Editing a nanobody against a bacterial hemolysin

The target is a hemolysin from Pseudomonadota, possibly a single domain of it: MSHNQYQQFNVGPGGALLNNSATLVNTQLAGYISGNPNLKNGSARIILNEVTQPNPSQLRGYLEVAGQRAQVVIANPWGITCSGCGFINTPQATLTTARRN

The binder is a nanobody that starts as: QVQLQESGGGSVQAGGSLRLSCVASGSIFSIYNMDWYRQAPGKQRELVAGIYSDGDTYYGDFVKGRFTISRDNAKNTVYLQMDSLKPEDTAVYYCAAYRQHGDLRELDYWGHGTQVTVSS

Here is the predicted structure of the unmutated complex.
Amino acid sequence: MSHNQYQQFNVGPGGALLNNSATLVNTQLAGYISGNPNLKNGSARIILNEVTQPNPSQLRGYLEVAGQRAQVVIANPWGITCSGCGFINTPQATLTTARRN
Amino acid sequence: QVQLQESGGGSVQAGGSLRLSCVASGSIFSIYNMDWYRQAPGKQRELVAGIYSDGDTYYGDFVKGRFTISRDNAKNTVYLQMDSLKPEDTAVYYCAAYRQHGDLRELDYWGHGTQVTVSS
Repeated sequence: MSHNQYQQFNVGPGGALLNNSATLVNTQLAGYISGNPNLKNGSARIILNEVTQPNPSQLRGYLEVAGQRAQVVIANPWGITCSGCGFINTPQATLTTARRN
Repeated sequence: QVQLQESGGGSVQAGGSLRLSCVASGSIFSIYNMDWYRQAPGKQRELVAGIYSDGDTYYGDFVKGRFTISRDNAKNTVYLQMDSLKPEDTAVYYCAAYRQHGDLRELDYWGHGTQVTVSS
């Protein structure tokens, strides 16, 4: 599991990537991108994205898992809005406002 | 928005050197990570080198110490010094800019490319 903490988490209308590849990888949204240096132990099966500041998330485009498919969790106790959002290369995307202690 | 323009490409004999530049327009160059890619006809685009906003560098395996990436934040410019050039280095070289926080990566901004041709 890859666990990420953010002050804010937003996806603009053009989309964004969750980079789950340690090396150069081709993506649907952006073509080739360089690898994620934070994946020294390989790709994750679950990518957890936790917002830790009072900033509601705005998801206004597609979010693509680059590389190996992974489950995506976005946790934001302050709210998550999907307006034209979507997900690529994930078997399951979970959007939750549940707190994590 | 970031706009990127490469320069410094051209023709050179094998064993020679070139220095590529990529100038960014926009007020936020210092927070961006910068990559150089190349693509030869009929081949996949491949990573040449990258430099993080903090100055740490990384290189594609084929580089083997022949190329050096650097940045000058005061000039909004990233450089690729290419030494000991070989004919197989012939390609269009592209500059790209991106930000990443955790695993989340914003879409890259790309330059238009500059041609490098190395003759034997």

Numbering runs sequentially along each chain, not by an antibody scheme. Nothing here is measured; every structure and outcome is a computed prediction.

The binder's CDR3 loop lies along a target strand, pairing backbones with target Leu17 and Asn19. Binder Leu104 meets target Tyr6, Phe9 and Leu18, while binder Asp103 hydrogen-bonds to target Ser2, Asn4 and Asn36. CDR1, CDR2 and the framework meet a target loop spanning Tyr32 to Pro37. All edits are to the binder, and each design is built on and compared with the incumbent, the best design so far.

Q: If I introduce Tyr52Gln/Arg105His, does predicted binding go down?

A: Yes, it drops. Binder Gln52 still touches target Pro37, and binder His105 keeps the backbone pairing, but arginine's hydrogen bonds to target Ser34 disappear. Histidine's shorter reach may be responsible, though neither edit is tested alone.

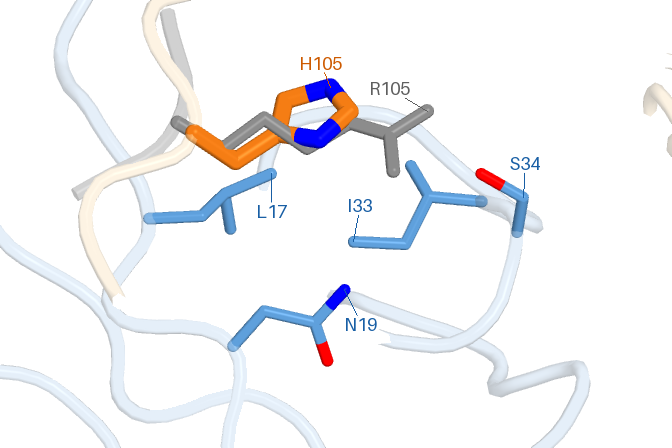
Arg105His beside target Leu17, Ile33 and Ser34, with the old side chain gray, the new one orange and target residues blue. Here and below, any dashes link polar atoms that lie close in one sampled model; a bond that most other predictions lack is treated as absent in the text.

Q: What does His101Gln/Asp103Phe do to the modelled interaction?

A: Nothing notable; it holds, and the incumbent stays. Binder Gln101 keeps contact with target Tyr6. Binder Phe103 trades aspartate's side-chain hydrogen bonds for broader packing that includes target Leu18, Leu39 and Ala44, perhaps an even exchange.

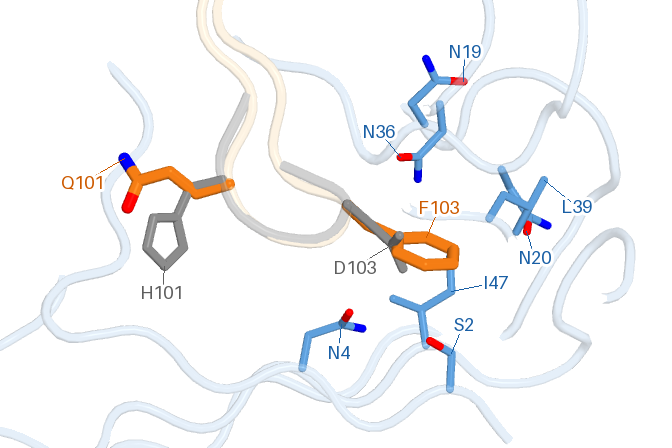
His101Gln/Asp103Phe with target Ser2, Asn4, Leu39 and Ile47.

Q: True or false: Leu104Tyr/Arg105Met is predicted to favor binding.

A: False; it is predicted to disfavor binding strongly. The binder cannot be placed reliably, so its new contacts are unknown. Tyrosine may crowd the patch at target Tyr6, Phe9 and Leu18, and methionine lacks arginine's side-chain hydrogen-bond donors.

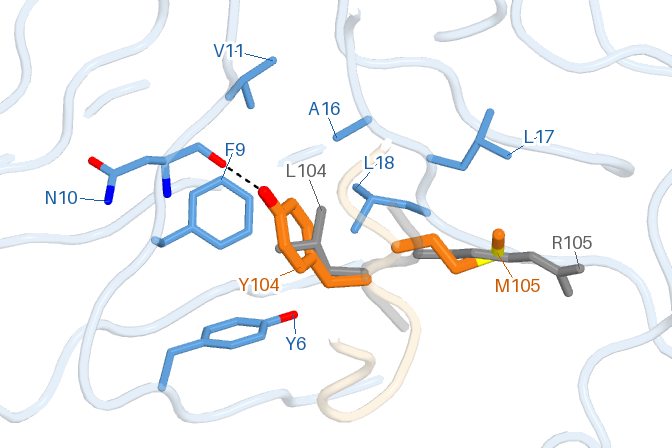
Leu104Tyr/Arg105Met with target Tyr6, Phe9, Leu17 and Leu18.

Q: If I introduce Tyr52Arg/Gln100Leu/Gly102Ala/Asp103Tyr, does predicted binding go down?

A: No, it goes up, and all four edits carry forward. Binder Ala102 rests against target Asn4 and Tyr6, and its backbone bonds to target Asn36 and Asn38, all of which glycine only grazes. Binder Tyr103 reaches target Leu18 and Leu39 while still bonding to target Ser2. Binder Arg52 stays on target Pro37, and binder Leu100 swaps a hydrogen bond to target Asn36 for packing. A stiffer, better-fitting loop is plausible, but no single edit can take the credit.

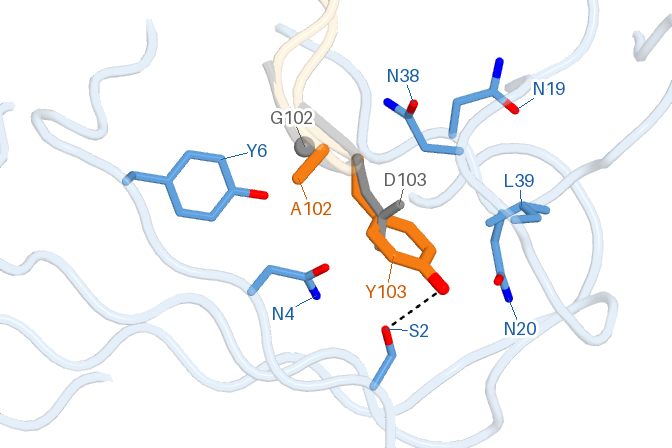
Gly102Ala/Asp103Tyr with target Ser2, Asn4, Tyr6, Asn38 and Leu39.

Q: What does Leu100Ala/Leu104Ile do to the modelled interaction?

A: It loosens it greatly. Binder Ala100 loses target Asn36, and binder Ala102 no longer leans on target Asn4 and Tyr6. Binder Ile104 keeps leucine's partners, so the shorter side chain at 100 or the altered branching at 104 may shift the loop.

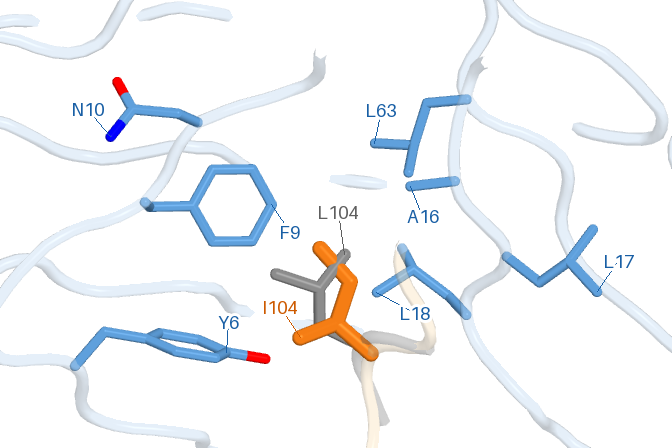
Leu104Ile with target Tyr6, Phe9, Ala16 and Leu18.

Q: True or false: Tyr58Phe/Tyr103Trp is expected to favor binding.

A: False; expected binding weakens. Binder Phe58 still touches target Ser34. Binder Trp103 bonds to target Asn4 instead of Ser2 and loses target Leu18 and Tyr6, while binder Ala102 loses its bond to target Asn36. The larger ring may displace its neighbor.

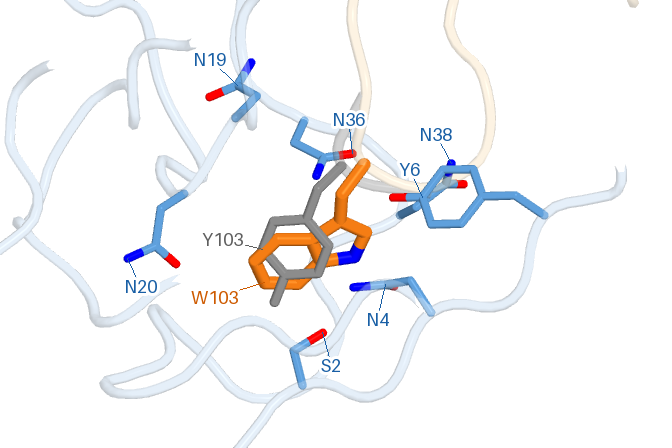
Tyr103Trp with target Ser2, Asn4, Tyr6 and Asn36.

Q: If I introduce Glu106Asp/Asp108Tyr, does computed binding go down?

A: No, it rises, and this design becomes the incumbent. Binder Tyr108 lies against target Ile33, where aspartate has no lasting partner, while binder Asp106 makes no stable contact. Binder Leu107 gains target Ala16 and Leu29, although binder Arg105 loses a bond to target Ser34. Covering nonpolar surface may explain the pair's gain.

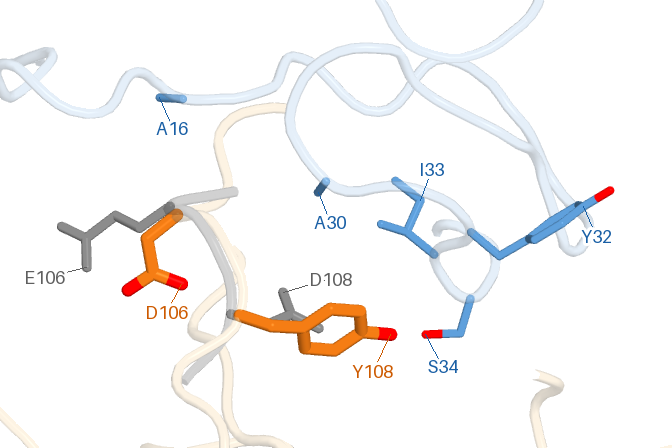
Glu106Asp/Asp108Tyr with target Ala16, Ile33 and Ser34.

Q: What does Tyr58Ser/Leu100Tyr/His101Val/Tyr108His do to the predicted interaction?

A: It loosens it sharply. Binder positions 35 and 58 lose hydrogen bonds to target Ser34, binder Val101 cannot bond to target Gln5 as histidine does, and binder His108 leaves target Ile33. A new bond from binder Tyr100 to target Asn19 apparently cannot compensate.

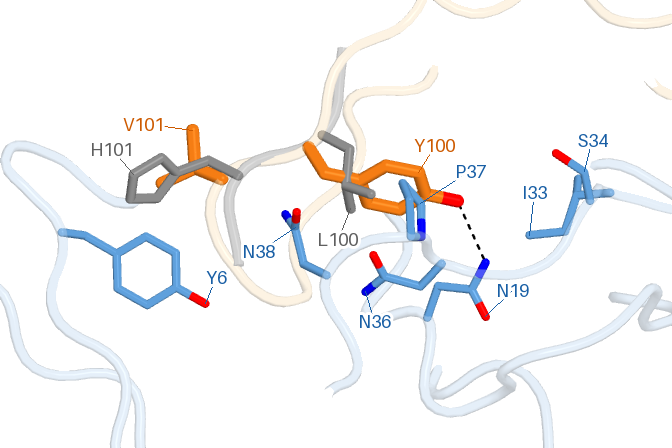
Leu100Tyr/His101Val with target Tyr6, Asn19, Asn36 and Pro37.

Q: True or false: Leu100Glu/Ala102Gly/Tyr103Ile/Tyr108Asp is predicted to favor binding.

A: False; predicted binding is far weaker. Binder Glu100 and Gly102 only skim the target, binder Ile103 loses target Ser2 and Leu39, and binder Asp108 leaves target Ile33. Hydrogen bonds to target Ser34 also vanish. These smaller or charged side chains probably cover the site less well.

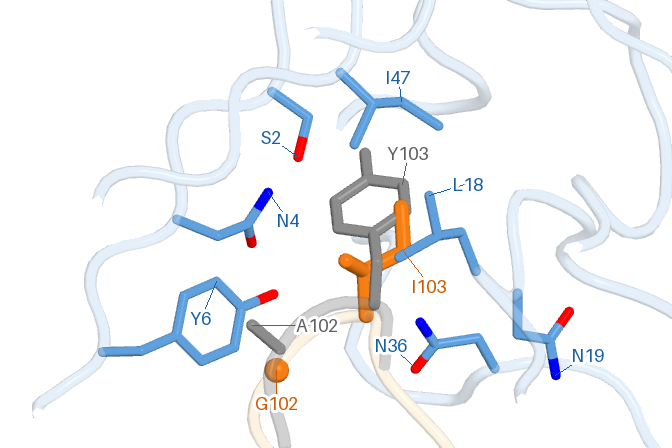
Ala102Gly/Tyr103Ile with target Ser2, Asn4, Tyr6 and Ile47.

Q: If I introduce Arg52Tyr/His101Ser/Ala102Gly/Tyr108Leu, does predicted binding go down?

A: Yes, it drops steeply. Binder Tyr52 and Ser101 lose bonds to the backbones of target Gly35 and Gln5, respectively, and binder Leu108 fails to hold target Ile33. Binder Gly102 keeps its backbone bonds but loses target Asn4 and Tyr6, suggesting that alanine's methyl supplies that packing.

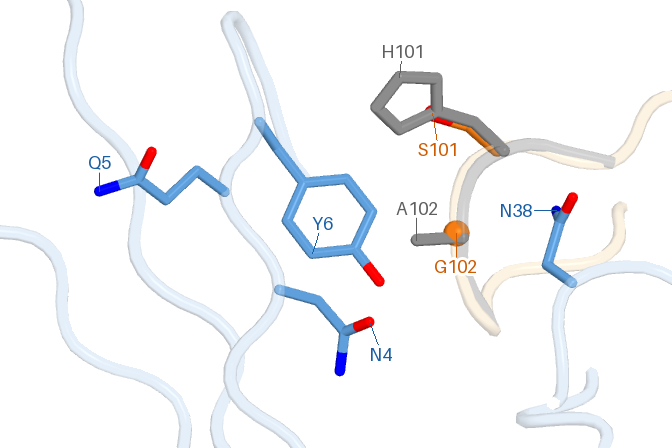
His101Ser/Ala102Gly with target Asn4, Gln5, Tyr6 and Asn38.

Q: What does Tyr32Leu/Met34Phe do to the modelled interaction?

A: It tightens it, and both edits carry forward. Neither of these binder CDR1 positions holds a lasting target contact before or after, so contacts do not explain the gain. An effect on the nanobody's own packing is possible.

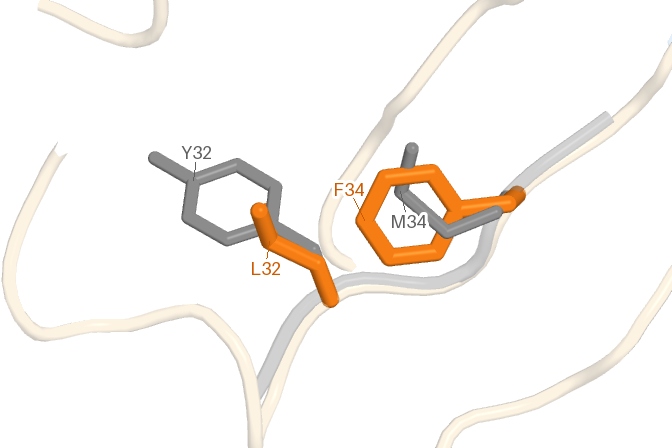
Tyr32Leu/Met34Phe, with no target residue near enough to draw.

Q: True or false: Tyr58Phe/Leu104Asp is expected to favor binding.

A: False; expected binding is much poorer, and no dependable bound arrangement emerges. Binder Asp104 would bring a charge against target Phe9 and Leu18, probably at a high cost in shedding water. Binder Phe58 also lacks the hydroxyl that bonds to target Ser34.

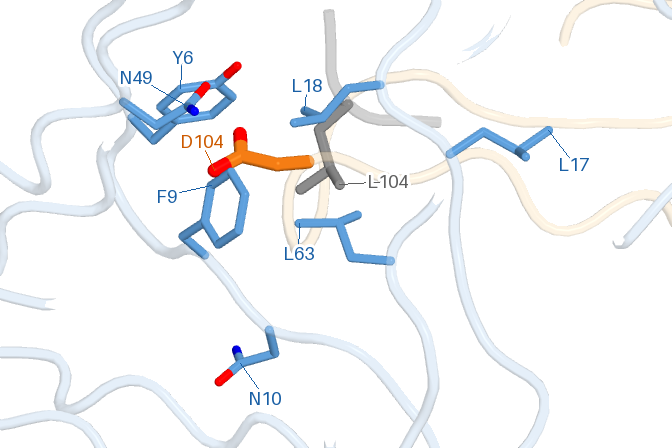
Leu104Asp laid onto the earlier design's pose, with target Tyr6, Phe9 and Leu18.

Q: If I introduce Leu104Arg/Leu107Ala, does computed binding go down?

A: Yes, by a wide margin. Binder Arg104 bonds to the backbone of target Asn10 but loses target Leu18. Binder Ala107 gives up target Gly15, Ala16, Leu17 and Leu29. Lost hydrophobic contact at either position could account for the drop.

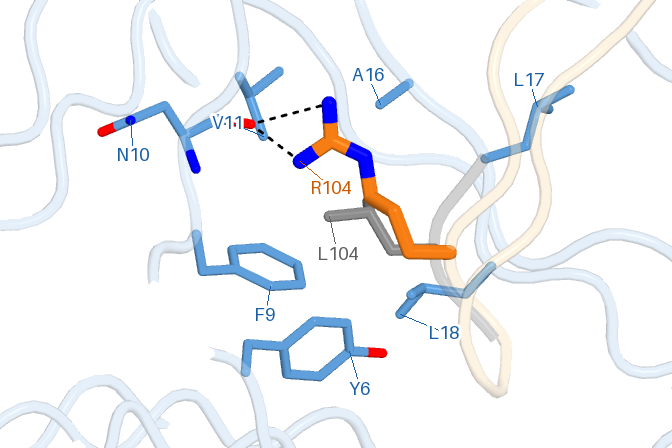
Leu104Arg with target Tyr6, Phe9, Asn10 and Leu18.

Q: What does Arg105Trp/Leu107Thr do to the predicted interaction?

A: It loosens it severely, leaving the binder's placement uncertain. In the incumbent, binder Arg105 lies along target Leu17, Asn19 and Ile33. A rigid tryptophan may not fit there, and threonine offers less nonpolar surface than leucine.

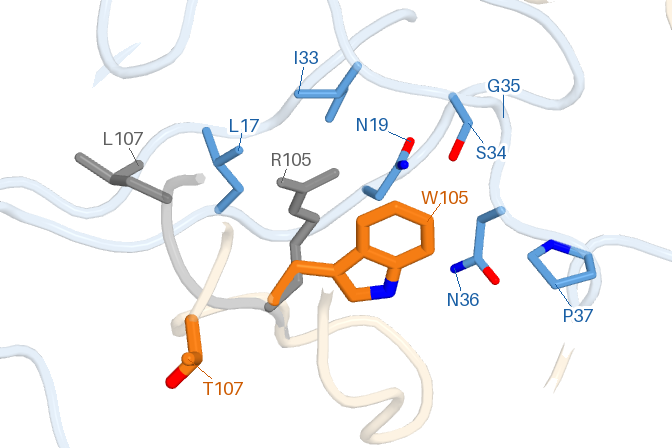
Arg105Trp/Leu107Thr with target Leu17, Asn19 and Ile33.

Q: True or false: Tyr103Phe/Arg105Ser/Asp106Tyr/Tyr108Gly is predicted to favor binding.

A: False; it is predicted to disfavor binding heavily. Binder Ser105 retains only its backbone pairing and binder Gly108 disengages, so both let go of target Ile33. That seems a likelier cause than binder Phe103, which preserves the ring's packing, or binder Tyr106, which merely brushes target Asn10.

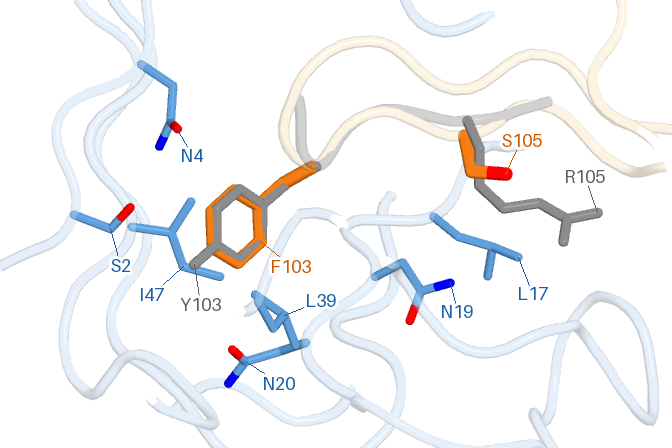
Tyr103Phe/Arg105Ser with target Ser2, Leu17, Asn19 and Leu39.

Q: If I introduce Tyr98Asn/Leu104Arg/Leu107Asn/Tyr108Arg, does predicted binding go down?

A: Yes, it falls a long way, and the complex is too uncertain for contacts to be read. Polar or charged groups replace the side chains covering target Phe9, Leu17 and Ile33, a likely mismatch. The bond from binder Tyr98 to target Ser34 may go too.

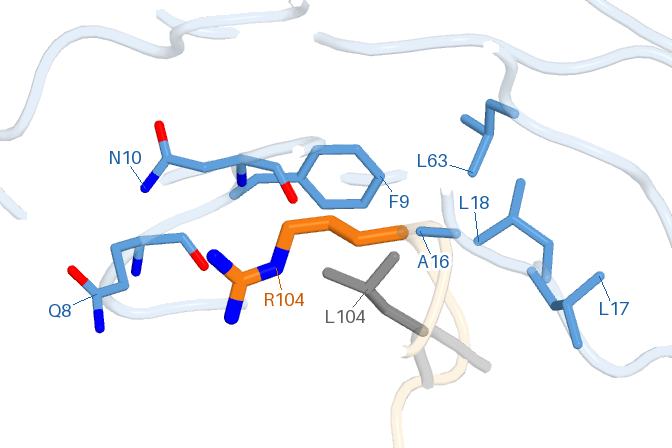
Leu104Arg laid onto the earlier design's pose, with target Phe9, Leu18 and Leu63.

Q: What does Arg52His/Tyr98Glu/Leu100Pro/Tyr108Pro do to the modelled interaction?

A: It loosens it greatly, with no trustworthy geometry to inspect. In the incumbent, all four positions engage the target loop from Ile33 to Pro37. The prolines may also distort CDR3 by restricting its backbone.

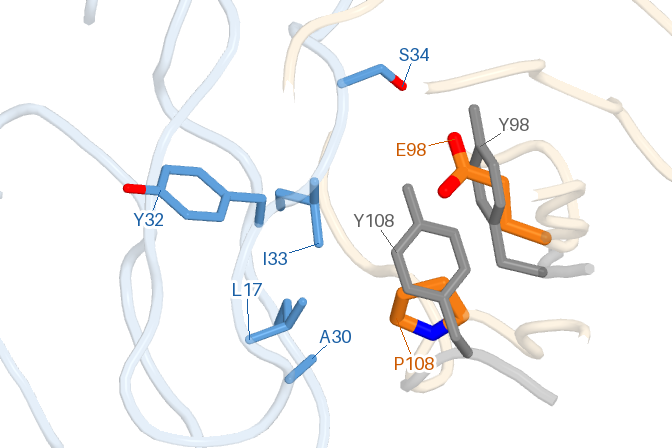
Tyr98Glu/Tyr108Pro with target Tyr32, Ile33 and Ser34.

Q: True or false: Arg52Ile/Tyr103Phe is expected to favor binding.

A: False; expected binding is about the same, and the incumbent stays. Binder Ile52 loses the bond to target Gly35 and binder Phe103 the bond to target Ser2, yet both keep their packing. Those hydrogen bonds therefore seem dispensable.

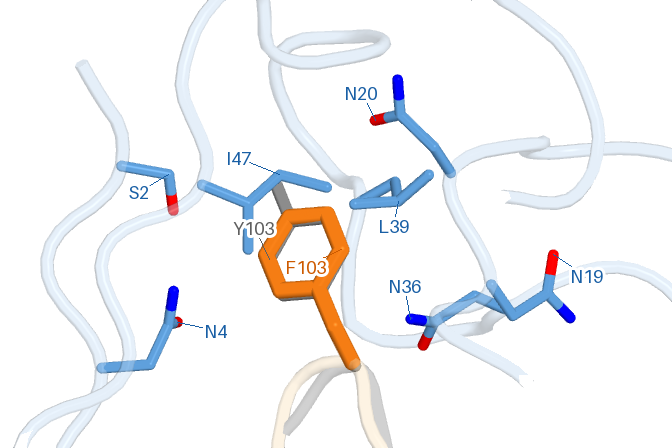
Tyr103Phe with target Ser2, Asn4, Leu39 and Ile47.

The best design overall carries Tyr32Leu/Met34Phe/Tyr52Arg/Gln100Leu/Gly102Ala/Asp103Tyr/Glu106Asp/Asp108Tyr. It is predicted to bind far better than the start, with a confidently modelled interface.

Its sequence is: QVQLQESGGGSVQAGGSLRLSCVASGSIFSILNFDWYRQAPGKQRELVAGIRSDGDTYYGDFVKGRFTISRDNAKNTVYLQMDSLKPEDTAVYYCAAYRLHAYLRDLYYWGHGTQVTVSS

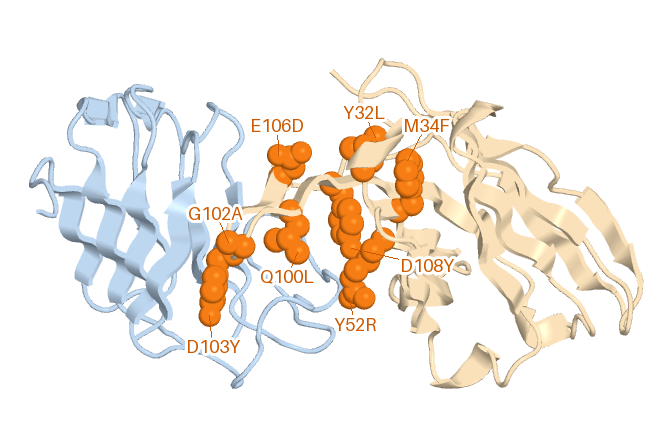
The whole final complex, target pale blue and binder pale orange, with side chains that differ from the start as orange spheres.

The predictions favor a CDR3 that pairs with the target's backbone at Leu17 and Asn19 and covers the nonpolar surface nearby. Because edits always come in groups, each position's preference is an inference. Binder Leu104 suits target Tyr6, Phe9 and Leu18, binder Leu107 suits target Leu17 and Leu29, and the binder's long Arg105 and aromatic Tyr108 cover target Ile33. Earlier in the binder's loop, the favored set is leucine at 100, histidine at 101, a small alanine at 102 and tyrosine or phenylalanine at 103.

Around this core, the predictions favor hydrogen bonds from binder Asp35, Tyr58 and Tyr98 to target Ser34, and the binder's Leu32 and Phe34 together. Binder position 52 accepts arginine or isoleucine against target Pro37. They disfavor designs that put charge or a different shape at binder position 104, shrink 100, 102, 107 or 108, replace Arg105, enlarge 103 to tryptophan or bring prolines into CDR3.